# Antibody Fv design against a Sesamum S-protein homolog

The target was an S-protein homolog from Sesamum (residues unprefixed): MRKYEVHVVNNLPERSPSLFVHCASKDQELINSTLSVHADYNWHFTMKFGATTIFFCRFWWGSKDKSFEVFNSKISYLCDWDGEIKDGICAWSVQEDGFYFANQIQPRGLRKMYGWT

The starting Fv (heavy chain H:, light chain L:, each numbered sequentially) was: VH: DVQLQESGPSLVKPSQTLSLTCSVTGDSLTDDYWSWIRKFPGNRLEYMGYVVGGSITYYNPSLKSRISITRDTSKNQYYLDLNSVTTEDTATYYCANDNTLYWGQGTLVTVSA VL: DIVLTQSPATLSVTPGNSVSLSCRASQSVDYLFHWYQQKSHESPRLLIKYATTLESGIPSRFSGSGSGTDFTLSINSVETEDFGMYFCQQMFQLPYTFGGGTKLEIK

The predicted pose of the binder on its target:
Amino acid sequence: MRKYEVHVVNNLPERSPSLFVHCASKDQELINSTLSVHADYNWHFTMKFGATTIFFCRFWWGSKDKSFEVFNSKISYLCDWDGEIKDGICAWSVQEDGFYFANQIQPRGLRKMYGWT
Amino acid sequence: DVQLQESGPSLVKPSQTLSLTCSVTGDSLTDDYWSWIRKFPGNRLEYMGYVVGGSITYYNPSLKSRISITRDTSKNQYYLDLNSVTTEDTATYYCANDNTLYWGQGTLVTVSA
Amino acid sequence: DIVLTQSPATLSVTPGNSVSLSCRASQSVDYLFHWYQQKSHESPRLLIKYATTLESGIPSRFSGSGSGTDFTLSINSVETEDFGMYFCQQMFQLPYTFGGGTKLEIK
């Protein structure tokens, strides 16, 4: 069994429209509210090997929106530390030009995964 | 351009299951929220629910456990099943994309003995 | 559920005049709010998204204003093609809900 934590962090400019976030899995709704600039919405879960856990989020920022799987089996490999059995960290940074991913909460090694629609 | 088109029977008998198909053309059935909305006689609109990510759904509590929304990405289609219908389920049924806010043309379903 | 109350239910107008349609939410829906037009035998057509953003291809005589609980759709110099039903929608909280509609008809 592997433990993961997923983070959704609002790194948008402070004078921008509110960021509204909805996240859900097959079994539960997680967040459905605004997320303040610099806030970190996160959750933890345990996943058995071979299981397919999906968390899906939708983001609204002014007239922009985007939705995607913030966690799936492919993303889980990006969260894992190489050669170690540790809790995986899947950190998403919401920014003005899109959505960035890292396997640590302090934003080092960020890669842009998506733009806004 | 993306188009949504509803298809299915126009007449369903009480206690049966209403089954509709939404066919999506011009784009893939992907990481958008694909929904069903119905309009009753008298112009009242009701959001029924959505499917996203192949297995993640939302259903309006007003429909209780009567509703199921599923998708088949290989056919670029998603489906509505509404069980145990009554005459109060008579409405025009629309499929819609909740990201783009585009609606299909709608299909009238009458529930009558 | 969040209740959206549209007023008036029916609005009679002579082409060329300007009108405003009201939609009030029972609690704040922030800017997650949309306006649609629906003509007879047609599907709803998006006019204004996120309270104030005019959808591409919609004439500039349409505008939206408001946030939170009070929203207004304005039509400057109504044209004959504008007659029909108008609905508001909130997408702040599931289930998403719609107003009861305003019928815009010729006077």

All structures, and all gains, losses and neutral effects, were computed rather than measured.

## Step 1

H:D31N with H:G53S was flagged as a predicted affinity gain, and the variant became the incumbent. In CDR-H1, H:D31 had placed a negative charge near E69. Asparagine removed that charge, kept the backbone hydrogen bond to S67 and traded packing against F56 for F68. In CDR-H2, the new serine hydrogen-bonded to E69. Both edits plausibly suited this acidic residue, though their contributions were not separated.

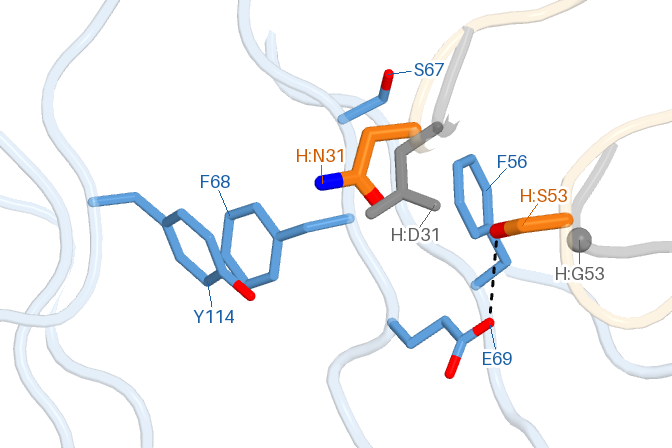
H:D31N and H:G53S near F56, S67, F68 and E69, with old side chains gray, new ones orange and target residues blue. These views use one predicted model apiece and draw its polar contacts as dashes; the text counts only contacts that most of the models share.

## Step 2

Adopting H:I56G and L:Y31L was predicted to cause a large loss of binding. H:I56 had rested against A24, S25 and I54. In CDR-L1, L:Y31 had contacted P17, F20 and G62 and hydrogen-bonded to the backbone of S18 and G62. The variant could not be placed reliably, but removing both a hydrophobic side chain and a hydrogen-bonding ring was a likely cause.

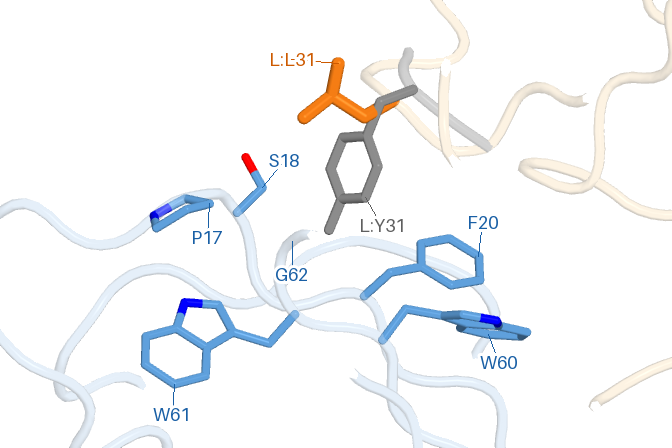
L:Y31L beside P17, S18, F20 and G62.

## Step 3

Modelled binding after H:N31I, L:L32V and L:F92N was far worse than the incumbent's. H:N31 had engaged S67 and F68, L:L32 had covered F20 and W60, and L:F92 had also met F20. Smaller or more polar light-chain residues may have covered this aromatic patch poorly, although no dependable complex emerged to show it.

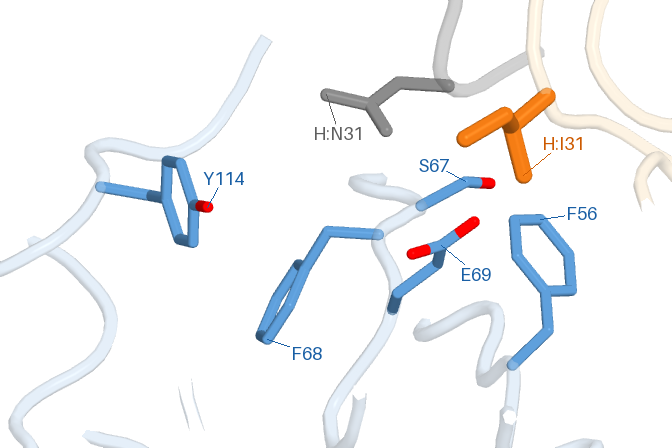
H:N31I beside F56, S67 and F68.

## Step 4

Given H:S53L, H:I56A and L:D30N, the variant was expected to fall far short of the incumbent in binding. The edits removed the hydroxyl bonded to E69, shortened the side chain lying against A24, S25 and I54, and neutralized a neighbor of F20. The binding geometry was uncertain, and no single edit could be blamed.

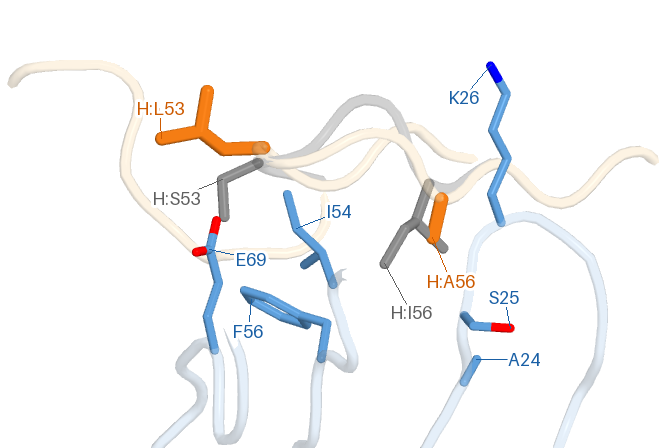
H:I56A and H:S53L, with the variant laid onto the earlier design's pose, near A24, S25, I54 and E69.

## Step 5

H:S53Y, L:Y31R and L:Y50K left a much weaker predicted binder. H:Y53 touched I54 instead of bonding to E69. L:R31 kept only the F20 contact, while L:K50 in CDR-L2 retained W60 and bonded to the G62 backbone but lost S63. New contacts elsewhere with H22 and E29 apparently did not compensate, suggesting that the light-chain tyrosines fitted better than flexible cations.

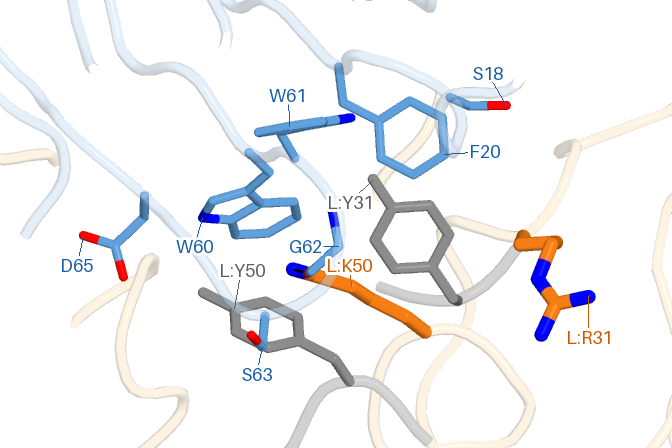
L:Y31R and L:Y50K near F20, W60, G62 and S63.

## Step 6

H:L101G, L:M91I and L:F92R registered a computed affinity gain and were carried forward. In CDR-L3, L:M91 had only grazed R58, whereas isoleucine packed against W60. L:R92 preserved contact with F20, and H:101 had no persistent target contact before or after. L:Y31 additionally packed against W60 and W61, and L:Y50 hydrogen-bonded to D65. Better enclosure of W60 was a plausible explanation for the joint gain.

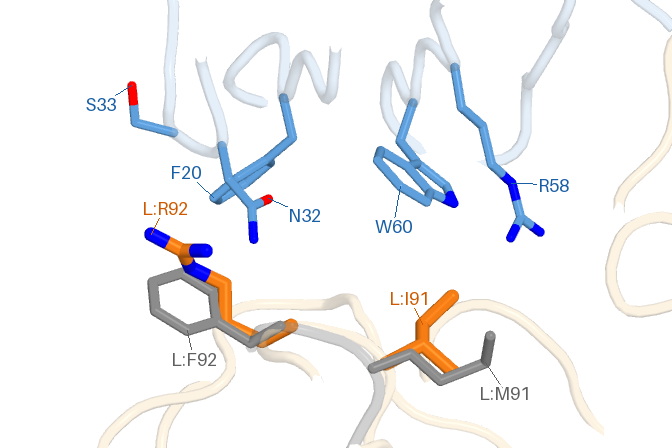
L:F92R and L:M91I near F20, R58 and W60.

## Step 7

Taking on H:S53G, H:N99H and L:R92F was predicted to reduce binding sharply. Glycine gave up the hydrogen bond to E69, and histidine in CDR-H3 exchanged the S67 bond for one to D65 and contact with T117. The restored phenylalanine still met F20, but L:Y31 no longer packed against W60. The new polar contacts may have been poor substitutes for the old.

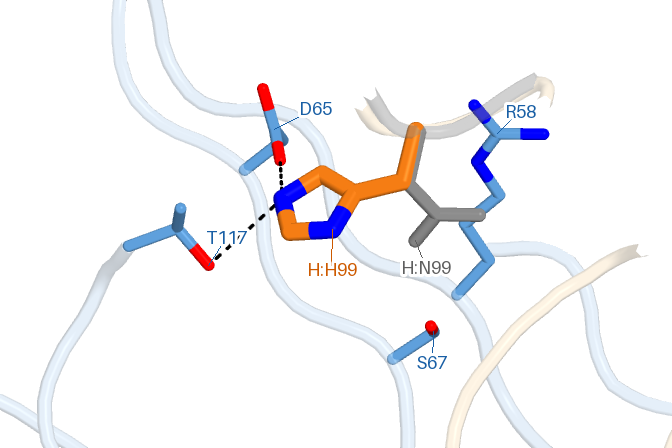
H:N99H among R58, D65, S67 and T117.

## Step 8

Computed binding after H:L29S, H:S53L and H:S55D was better than the incumbent's, and this variant replaced it. H:L53 exchanged serine's hydrogen bond for packing against F56 and E69. H:D55 settled against K26, which serine had only brushed, probably helped by opposite charges. H:29 stayed off the interface, while H:N31 shifted from F68 to F56. Leucine's acceptance here suggested that the loss in step 4 owed more to its companion edits or the earlier background.

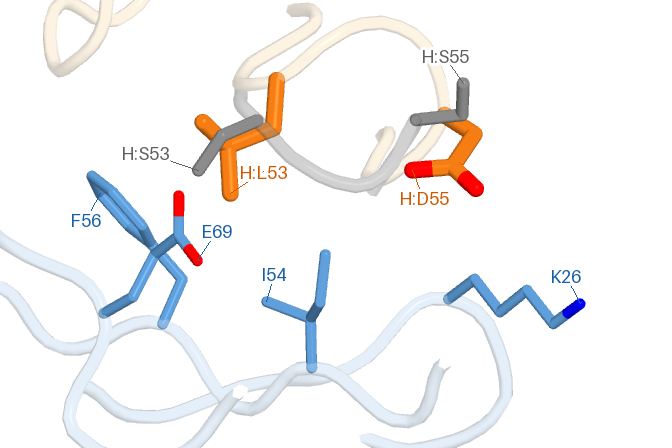
H:S53L and H:S55D near K26, F56 and E69.

## Step 9

With H:Y33W and H:L53W, the variant was expected to bind far less well than the incumbent. H:W33 kept tyrosine's contacts with F56 and R58 and added H22. H:W53, however, left F56 and E69 for I54, and H:I56 lost K26. The paired indole rings may have been too bulky for the surface around F56.

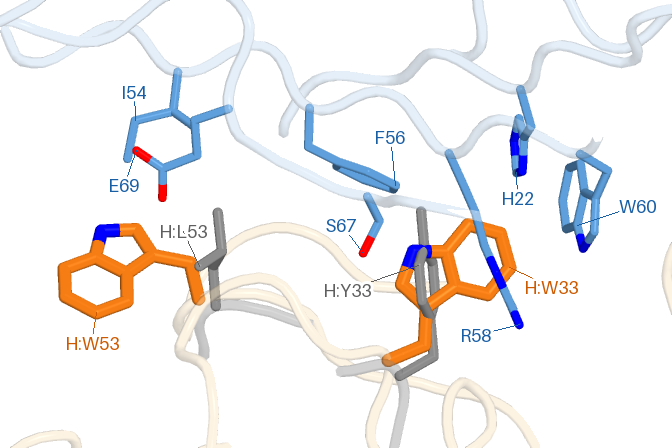
H:Y33W and H:L53W near H22, I54, F56 and R58.

## Step 10

H:N31Y, H:V52M and L:I91F made the modelled binder much weaker. H:Y31 held no stable contact, forfeiting asparagine's F56 packing and S67 hydrogen bonds. H:M52 and L:F91 still reached F56 and W60, respectively, but L:Y31 lost its packing against W60 and W61. The larger side chains may have displaced their neighbors.

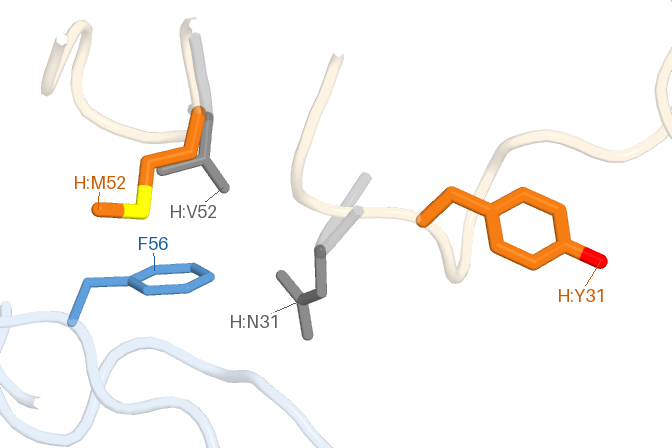
H:N31Y and H:V52M near F56, with the old binder laid onto the new pose.

## Step 11

H:N31F, H:Y50T and L:Y50I were flagged for a large predicted affinity loss. H:F31 disengaged from F56 and S67, and H:T50 lost a marginal contact with H22. L:I50 kept W60 but lost S63 and, lacking a hydroxyl, the D65 bond. The CDR-H3 hydrogen bonds to R58 and S67 also disappeared. This erosion of polar contacts probably outweighed new interactions from H:D32 and H:Y58.

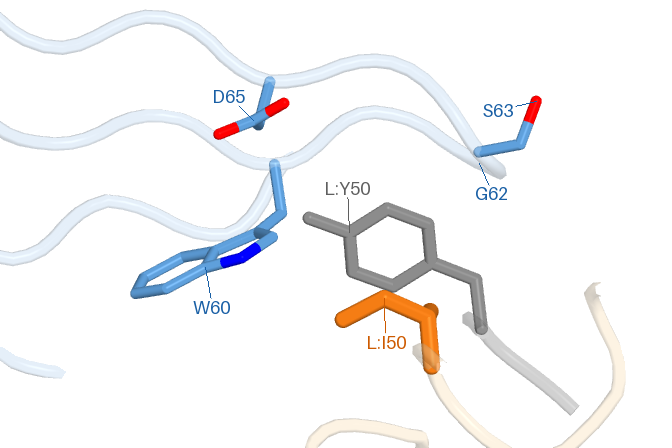
L:Y50I beside W60, S63 and D65.

## Step 12

Introducing H:N31Y, L:L94M and L:Y96F was predicted to weaken binding. Here H:Y31 lay against F56, S67, F68 and E69, but without the S67 hydrogen bonds. The CDR-L3 edits removed faint contacts, from L:94 to H22 and N32 and from L:96 to R58 and W60, and L:Y31 lost its W60 packing. Broader packing at H:31 seemingly could not offset these losses.

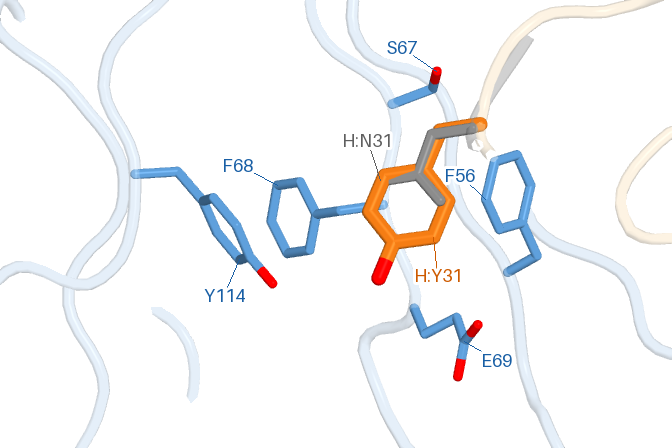
H:N31Y beside F56, S67, F68 and E69.

## Step 13

Predicted binding after H:Y33W, H:V52I and L:Y31F was far below the incumbent's. Both heavy-chain replacements retained F56, with H:W33 also keeping R58 and adding H22. L:F31 still touched W60 and G62 but lost F20, W61 and the hydrogen bonds to the backbone of S18, W60 and G62. The missing hydroxyl offered the clearest explanation, although H:Y33W had also accompanied the loss in step 9.

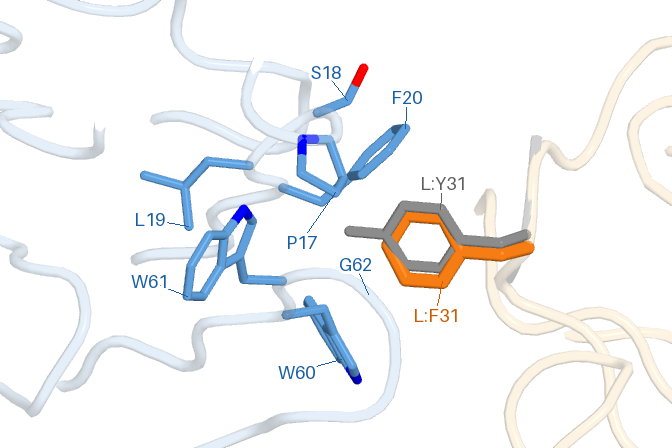
L:Y31F near S18, F20, W60 and G62.

## Step 14

Given H:N31F, H:L53K and H:D98W, the variant was expected to trail the incumbent widely in binding. H:N31 had bonded to S67, H:L53 had lain against F56 and E69, and H:D98 had made a backbone hydrogen bond to R58. Without a trustworthy model of the new complex, contacts could not establish the cause.

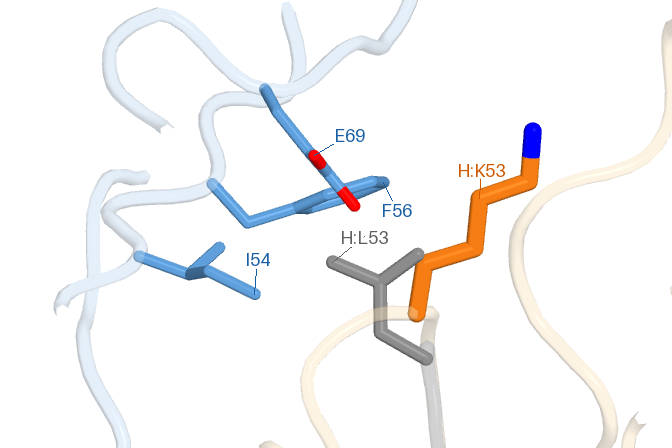
H:L53K near I54, F56 and E69.

## Step 15

H:T30D and L:D30S left predicted binding about equal, and the incumbent was retained. Neither residue at H:30 engaged the target steadily, and serine at L:30 touched F20 as aspartate had. That contact apparently did not require a charge.

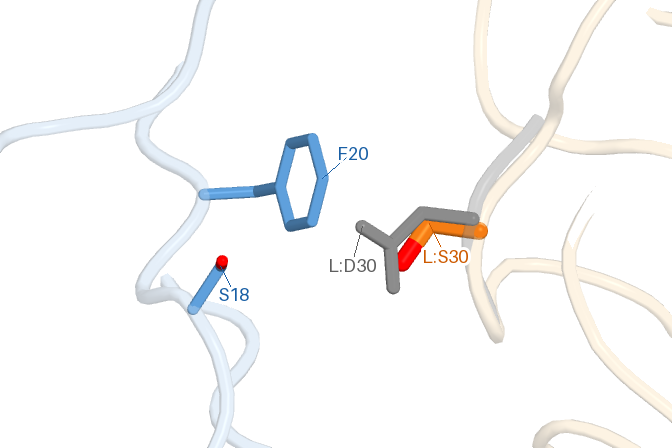
L:D30S beside S18 and F20.

## The final design and the target's preferences

The best design arose in step 8 and carried H:L29S, H:D31N, H:G53L, H:S55D, H:L101G, L:M91I and L:F92R. Its predicted binding was far better than the starting design's, and its interface was modelled with confidence.

Its sequence was: VH: DVQLQESGPSLVKPSQTLSLTCSVTGDSSTNDYWSWIRKFPGNRLEYMGYVVLGDITYYNPSLKSRISITRDTSKNQYYLDLNSVTTEDTATYYCANDNTGYWGQGTLVTVSA VL: DIVLTQSPATLSVTPGNSVSLSCRASQSVDYLFHWYQQKSHESPRLLIKYATTLESGIPSRFSGSGSGTDFTLSINSVETEDFGMYFCQQIRQLPYTFGGGTKLEIK

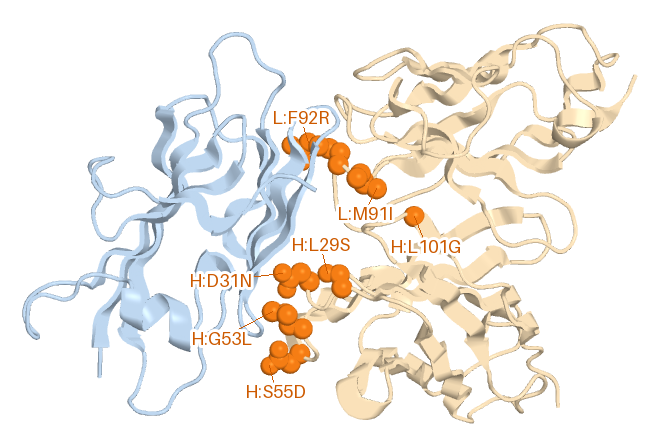
The final complex, with the target pale blue, the binder pale orange and side chains differing from the start as orange spheres.

On the light chain, the predictions favored covering F20 and W60 while hydrogen-bonding nearby. Tyrosine suited L:31, where it reached the target backbone, and L:50, where it reached D65. Aliphatic L:L32 and L:I91 completed the packing, with L:R92 accommodated beside F20.

On the heavy chain, they favored surrounding F56 with H:Y33 and moderately sized hydrophobic residues at H:52 and H:53. They also favored neutral asparagines at H:31 and H:99 bonding to S67, the backbone bond between H:D98 and R58, and an acidic H:55 with isoleucine at H:56 beside K26.

They disfavored aromatic residues at H:31 or H:53, tryptophan at H:33, truncation of H:I56, and replacement of L:Y31 or L:Y50. Because every step combined edits, these preferences remained inferences from recurring contacts and joint outcomes.